# A nanobody against the Gemmobacter head-tail adaptor protein

The target was the head-tail adaptor protein from Gemmobacter.

Target sequence: MGVIVQKIPLLDTRTAFDEPTGVTTATGGQITAWAERISGIWAGFRYLRGGEVVLAARLSGKQPAVVTVRLAPETLAIKPHWRLRNLRDGLVYEIKAIVPTADRAFLEITCEATK

Starting nanobody, numbered sequentially along the chain: QVQLQESGGGLVQAGGSLRLSCKASGITVSNYQMTWYRQAPGKERELVALIGDDDYTHTVDSVKGRFTISRDNVQNTVYLEMNNLKPEDTAVYYCNAFNRRTLPDYWGQGTQVTVSS

Structure prediction before any mutation:
């Protein structure tokens, strides 16, 4: 680890974030609709292909990722149960947890692919 | 020393237009994501529009079609063209610069925009 680029991801992928909105069908059922709240946010994806995969895989069995975004007024609004979309490849993720980094410059988002 | 200076704010009637400028020194704007934020009294600061170092632009839904962000690399200046202004656009507008490879962010001092009915 002699390189200055440690575990800080490059923010190289545009993302969008959607808030769930409930929609009641004509028969009284509930379905999830999505409202895009933020688009065009730079994010770094860390896909689980290494030692960190073990903990995430034990939690769900789904394909997990850690997504890093700059802490900003618009990203502070993101909540668990929102979804995020990778605008490069179209993959959609369910947000499980959001934790600021120790320096408070970034948010680390634990999420799982839904496609 | 990095400095971002906003200008072009003022009082305007509803339906009018303004162009805000953010002139930068100490950085080259084309190497940064440049973002306009605004903050109305008693409200949280909110993103309005951004232009990336890759020329990607985004404008939030509330101002889409009315506001346009652009960059002039020769003048090292970012603009926010605001058309069809509404009273709810009244706020202090701030310019922000960040390098997407981590740090640091820079902020301007802000410029007041007031839209009267």
């Amino acid at each position: 680890m002699g390189v200055i680029v440690q575990k800080i991801p490059l923010l190289d992928t545009r993302t969008a974030f959607d808030e769930p909105t409930g929609v009641t069908t004509a028969t009284g059922g509930q379905i999830t609709a999505w409202a895009e709240r933020i688009s065009g946010i730079w994010a770094g994806f860390r896909y689980l292909r290494g030692g960190e995969v073990v903990l995430a895989a034990r939690l769900s069995g789904k394909q997990p990722a850690v997504v890093t975004v700059r802490l900003a007024p618009e990203t502070l609004a993101i909540k668990p149960h929102w979804r995020l979309r990778n605008l490069r490849d179209g993959l959609v993720y369910e947000i499980k947890a959001i934790v600021p980094t120790a320096d408070r410059a970034f948010l680390e988002i634990t999420c799982e692919a839904t496609k | 020393q990095v400095q971002l200076q906003e200008s072009g704010g003022g009082l305007v009637q509803a339906g009018g237009s303004l162009r805000l400028s953010c002139k930068a020194s100490g950085i080259t704007v084309s190497n940064y994501q440049m973002t306009w934020y605004r903050q109305a009294p008693g409200k949280e600061r909110e993103l309005v529009a951004l232009i990336g170092d890759d020329d990607y632009t985004h404008t939030v839904d509330s101002v889409k079609g009315r506001f346009t962000i652009s960059r002039d690399n020769v003048q090292n200046t970012v603009y926010l063209e605001m058309n069809n202004l509404k009273p709810e656009d009244t706020a202090v507008y701030y310019c922000n610069a960040f390098n997407r490879r981590t740090l640091p962010d820079y902020w301007g001092q802000g410029t007041q925009v007031t839209v009267s009915s």

None of these binders was made or assayed; all structures and effects on binding are computed predictions.

## CDR1 and the target's R14

Round 1 made the substitution Q33D in the binder's CDR1, where the glutamine had formed hydrogen bonds with the target's R14 and W42. The predicted verdict on this variant was beneficial. D33 kept a hydrogen bond to W42 and formed a salt bridge with R14. Giving the positively charged arginine a negative partner in place of a neutral amide probably accounted for the gain. The Q33D variant became the parent sequence, the best design so far and the basis for further substitutions.

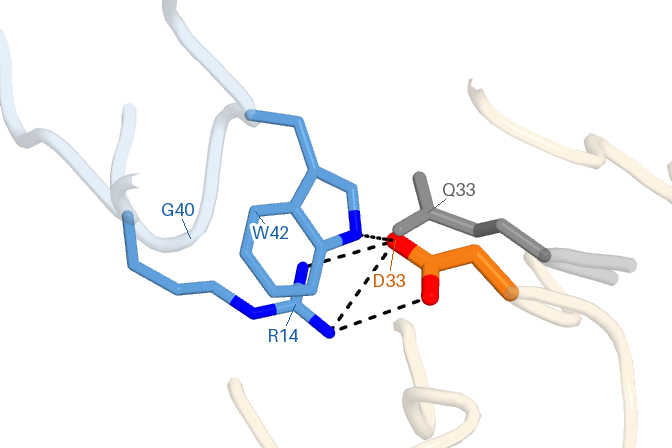
Q33D is shown with the old side chain in gray, the new one in orange, and the target's R14, G40 and W42 in blue. These views use one predicted model apiece and draw its polar contacts as dashes; the text goes by what most predictions agree on, which may be fewer bonds.

## The CDR loops and the target's R70

Round 2 combined D33E with F98L and D105S in CDR3. D33 had engaged the target's R14 and W42, while F98 lay against the target's R70 and D105 formed a salt bridge with it. With these substitutions in place, predicted binding was far weaker than for the parent sequence, which was kept. The variant could not be placed reliably on the target. Removing both an aromatic ring and a negative charge from around R70 may have been costly, but the longer side chain at position 33 could also have contributed.

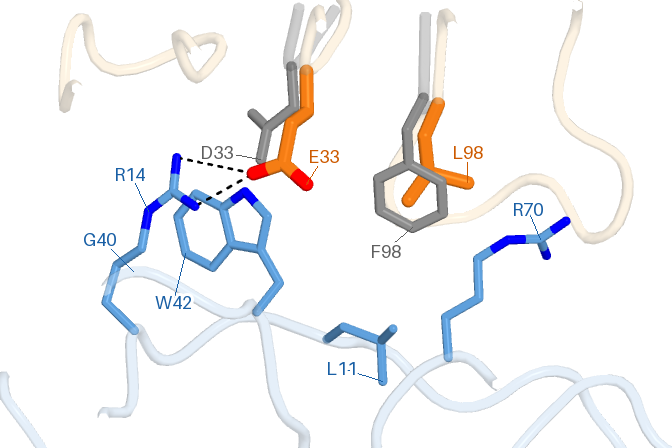
D33E and F98L are shown with the target's L11, R14, G40, W42 and R70.

Round 3 introduced Y56R and H58F in CDR2, along with D105G. Y56 had rested against the target's R14, G40 and L87 and hydrogen-bonded to S39. H58 had also touched S39, and D105 had paired with R70. Benchmarked against the parent sequence, the variant ranked far lower for predicted binding and was dropped. The nanobody docked differently, with F58 against the target's P73 and neither R56 nor G105 holding a lasting contact. An arginine near the target's R14 may have been repelled, although the loss of the tyrosine ring and the R70 salt bridge offered other explanations.

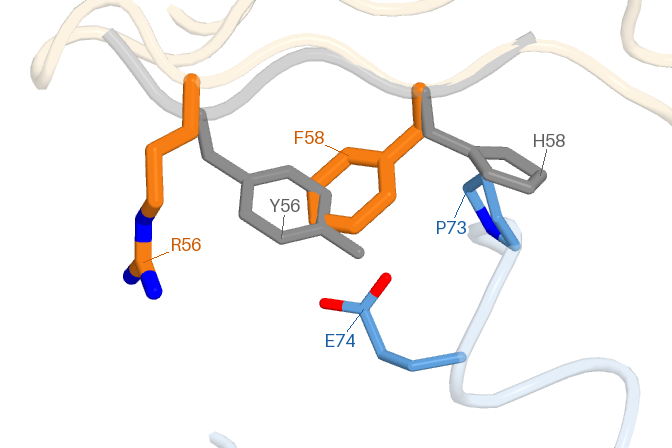
Y56R and H58F are shown near the target's P73 and E74, with the old binder superimposed on the new pose.

Round 4 changed CDR3 through F98P, R101F and L103T. F98 had leaned on the target's R70, R101 had only grazed I8, and L103 had sat against F106. The takeaway was that predicted binding deteriorated sharply, so the parent sequence stayed. No dependable binding arrangement emerged. Proline restricts the backbone and offers no aromatic face, while threonine is smaller and more polar than leucine. Either could have weakened the loop's hold, but the round did not separate the three changes.

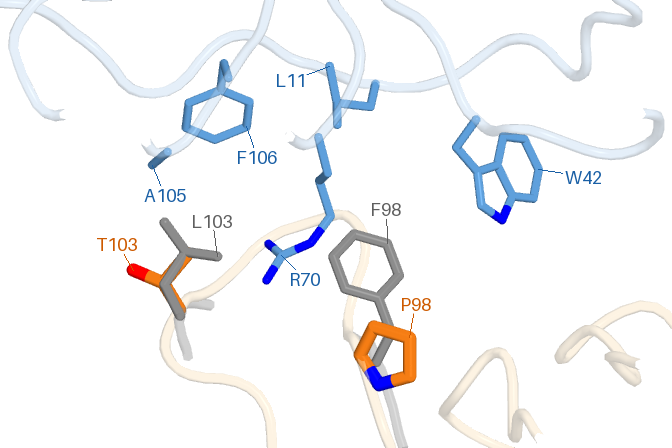
F98P and L103T are shown with the target's L11, W42, R70, A105 and F106.

Round 5 tested N96E, F98Q and R100Y, again in CDR3. N96 had made marginal contact with the target's R70, and F98 had lain against it. R100 had hydrogen-bonded to the backbone of the target's L11 while nestling against L11 and W42. The computed verdict was strongly detrimental, and the variant was discarded. Its position on the target was too uncertain to assign contacts. Every variant lacking F98 had now fared badly, which suggested that the ring mattered, though it had never been replaced alone.

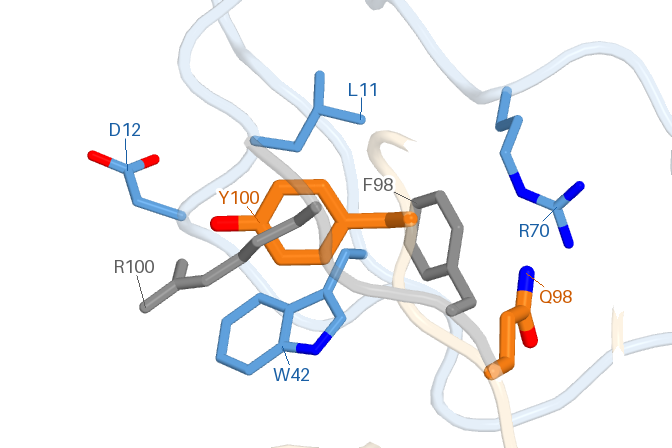
R100Y and F98Q are shown with the target's L11, D12, W42 and R70.

## CDR2 and the target's strand around S39

Round 6 brought together D55G and H58Y in CDR2 and P104G in CDR3. H58 had touched the target's S39, whereas D55 and P104 had no persistent contacts. With all three in place, binding was predicted to be stronger than for the parent sequence. Y58 covered both I38 and S39, while the two glycines made no lasting contact. Elsewhere, the binder's framework residues R45 and L47 gained contacts with the target's P73 and I38, respectively, and Y56 gained a hydrogen bond to the backbone of G40.

The larger ring at position 58 plausibly covered the strand better, and the glycines may have let the loops settle more comfortably. No substitution could be credited individually. All three joined Q33D in the new parent sequence.

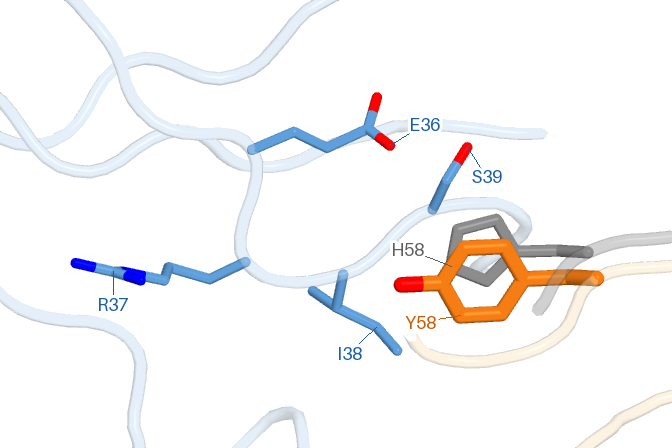
H58Y is shown beside the target's E36, R37, I38 and S39.

Round 7 made one substitution in each CDR: N31T, D53E and N99S. D53 had just brushed the target's R14 and W42, and the other two residues had no regular partner. Compared with the parent sequence, the variant ranked about equally for predicted binding and was not adopted. E53 rested against W42, while T31 and S99 still made no sustained contact. The longer acid gained no salt bridge with R14, which may explain why its extra reach brought little.

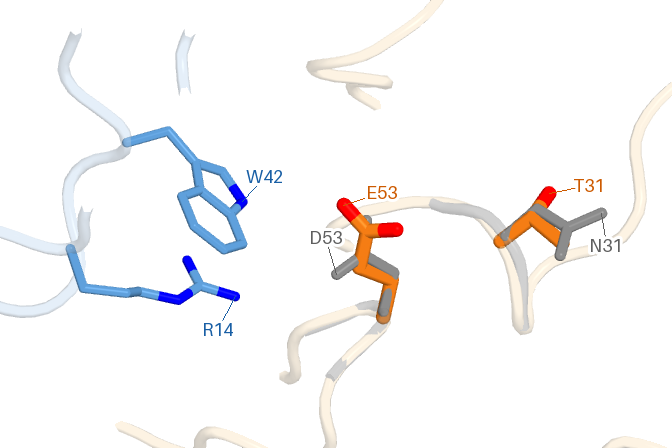
D53E and N31T are shown with the target's R14 and W42.

## The base of CDR3

Round 8 tested N96V alone. In the current parent sequence, N96 formed a hydrogen bond with the target's R70. The takeaway here was that predicted binding deteriorated, and N96 was retained. V96 had no stable target contact. The binder's R45 also lost touch with the target's P73, and F98 and R100 lost their packing against L11, although Y56 reached L87 and L103 reached L11. A valine side chain cannot accept a hydrogen bond from arginine, so the missing polar link was a likely cause.

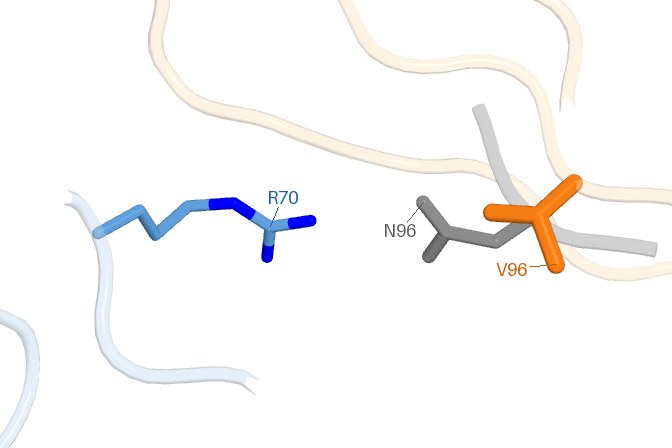
N96V is shown beside the target's R70.

## In and around the R14 and W42 patch

Round 9 combined D33S, D54T and Y58D. Both aspartates had formed salt bridges with the target's R14, with D33 also hydrogen-bonding to W42 and D54 lying against it. Y58 had covered the target's I38 and S39. The modelled verdict was heavily detrimental, leaving the parent sequence in place. No credible docking was found. The variant had lost both of R14's salt-bridge partners and exchanged a broad ring for a small charged group near I38, and any of these changes could have contributed.

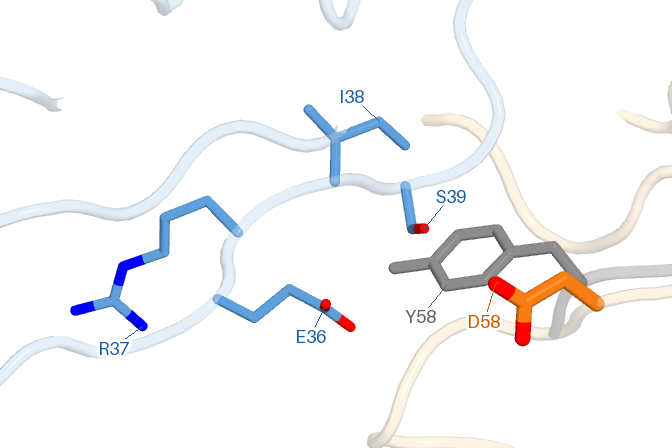
Y58D is shown near the target's E36, R37, I38 and S39, with the variant superimposed on the earlier design's pose.

Round 10 isolated D53E, at the CDR2 position that skimmed the target's R14 and W42. With glutamate in place, expected binding was about the same as for the parent sequence, which was kept. E53 touched the same residues just as lightly. The charge was conserved and D33 and D54 already paired with R14, so the length of this peripheral acid apparently mattered little.

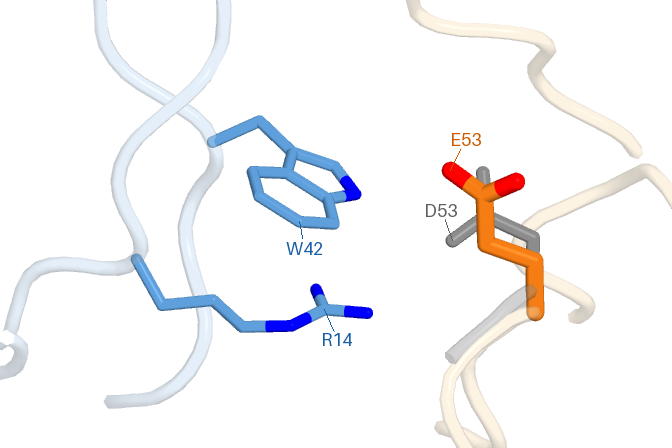
D53E is shown with the target's R14 and W42.

Round 11 joined D53E to N99S and R101Y. D53 had lain at the fringe of the target's R14 and W42, and neither N99 nor R101 had a consistent contact in the parent sequence. Measured against that design by prediction, the variant ranked about level for binding and was set aside. E53 remained marginal, and S99 and Y101 found no partners. The binder's framework residue Y37 gained a hydrogen bond to the target's R70, but this brought no evident overall benefit.

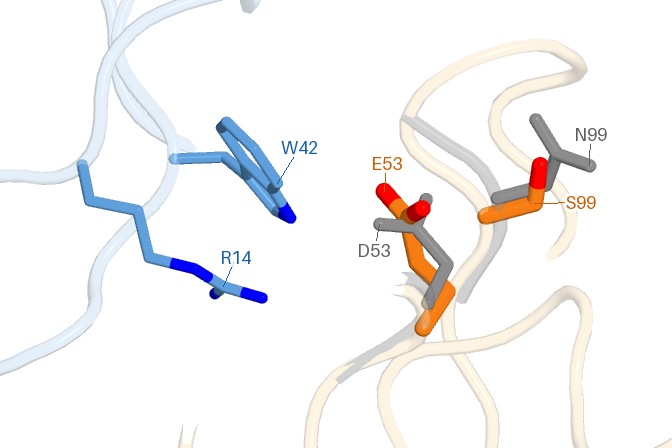
D53E and N99S are shown with the target's R14 and W42.

## Along CDR1 and CDR3

Round 12 examined N99S by itself, replacing a CDR3 residue with no steady hold on the target. The takeaway was that predicted binding held steady, and the parent sequence was unchanged. S99 likewise made no lasting contact, although the bond between the binder's Y37 and the target's R70 appeared again. Exchanging small polar residues at an unengaged position probably altered too little to matter.

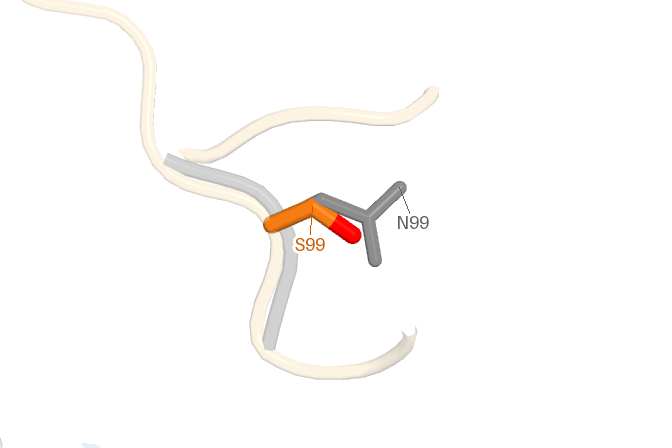
N99S is shown, with no target residue close enough to be drawn.

Round 13 introduced V29F in CDR1, where the valine had no persistent target contact. The predicted verdict was inconsequential, so the substitution was not carried forward. F29 did not engage the target either, and the binder's D54 lost its packing against the target's W42 without apparent cost. The added hydrophobic bulk presumably had no target surface within reach.

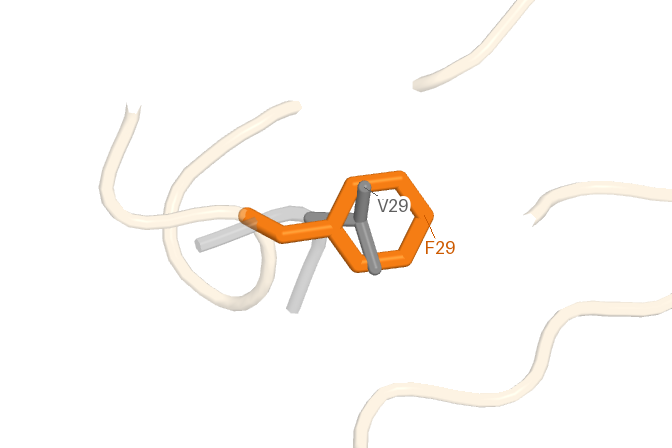
V29F is shown, with no target residue near enough to appear.

Round 14 tested R100T. The arginine had lain against the target's L11 and W42 and donated a hydrogen bond to the L11 backbone. With threonine there, binding was predicted to be weaker than for the parent sequence, and R100 stayed. T100 still touched both residues, but the hydrogen bond was gone, as was the contact between the binder's L103 and the target's I8. Arginine's long side chain with its polar tip seemed to provide an anchor that the short threonine could not.

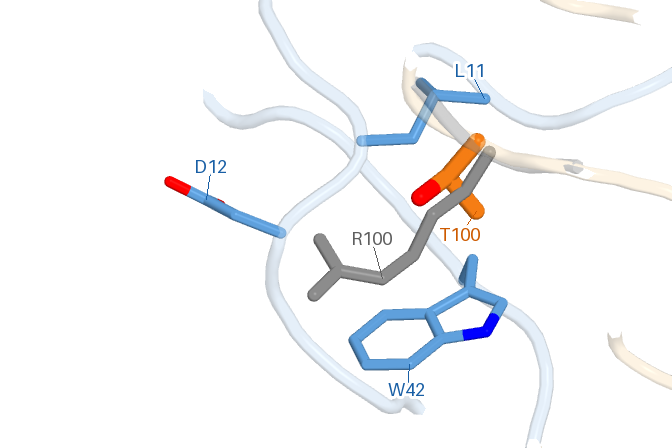
R100T is shown with the target's L11, D12 and W42.

Round 15 made the substitution N96G, at the residue that hydrogen-bonded to the target's R70. Set against the parent sequence, the variant ranked lower for predicted binding and was rejected. G96 had no regular contact, and the binder's R45 again lost the target's P73. Since both valine and glycine had been unfavorable, the absent hydrogen bond was a more likely explanation than side-chain size alone.

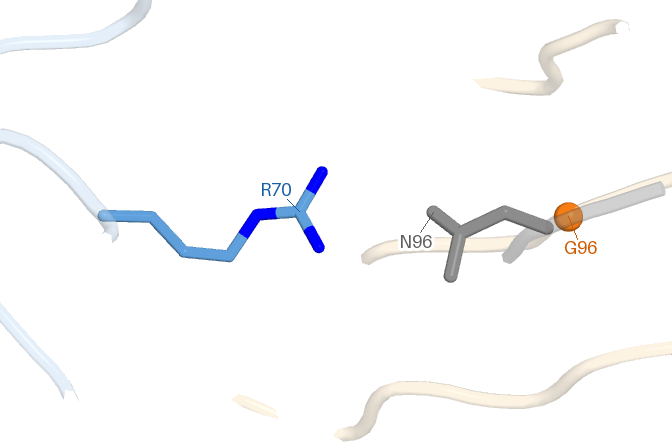
N96G is shown beside the target's R70.

Round 16 isolated R101Y, at a CDR3 position without a stable target partner. The takeaway was that computed binding stayed about level, so the parent sequence was retained. Y101 made no sustained contact either. As in round 11, trading a positive charge for an aromatic ring had little effect, probably because this side chain took little part in the interface.

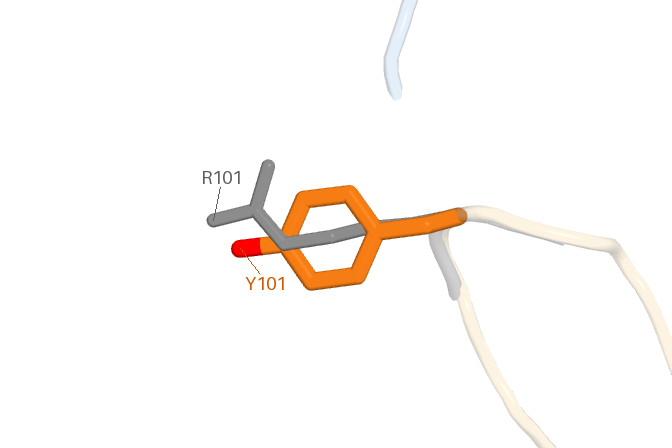
R101Y is shown, with no target residue within drawing range.

## The complex as a whole

The best design came from round 6 and carried Q33D, D55G, H58Y and P104G. Its predicted binding was far better than that of the starting nanobody, and its interface was modelled with confidence.

Final sequence: QVQLQESGGGLVQAGGSLRLSCKASGITVSNYDMTWYRQAPGKERELVALIGDDGYTYTVDSVKGRFTISRDNVQNTVYLEMNNLKPEDTAVYYCNAFNRRTLGDYWGQGTQVTVSS

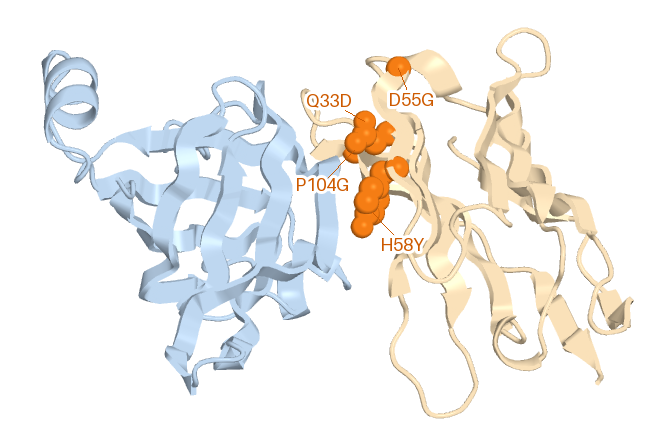
The whole final complex is shown with the target in pale blue, the binder in pale orange, and side chains that differ from the start as orange spheres.

## What the target wanted from a binder

The predictions favored negative charge facing the target's R14, supplied by the binder's D33 and D54, both of which also contacted W42. Around the target's R70, they favored a hydrogen-bonding side chain at position 96, together with the aromatic F98 and acidic D105. At position 100, they preferred a long hydrogen-bond donor able to lie against the target's L11 and W42 and reach the L11 backbone. Single substitutions supported the choices at 33, 96 and 100, while the evidence for 54, 98 and 105 came from contacts and combined changes.

The preferred design also placed tyrosines at 56 and 58 along the target's I38 to G40 stretch, and the hydrophobic L103 against I8 and F106. Its framework residues Y37, R45 and L47, which were never varied, covered the target's P73 and E74 between them.

The predictions argued against losing the polar links at 96 and 100, and against stripping several salt bridges or packing side chains at once. The substitutions tried at 29, 31, 53, 99 and 101 in the round 6 design were tolerated but offered no predicted gain.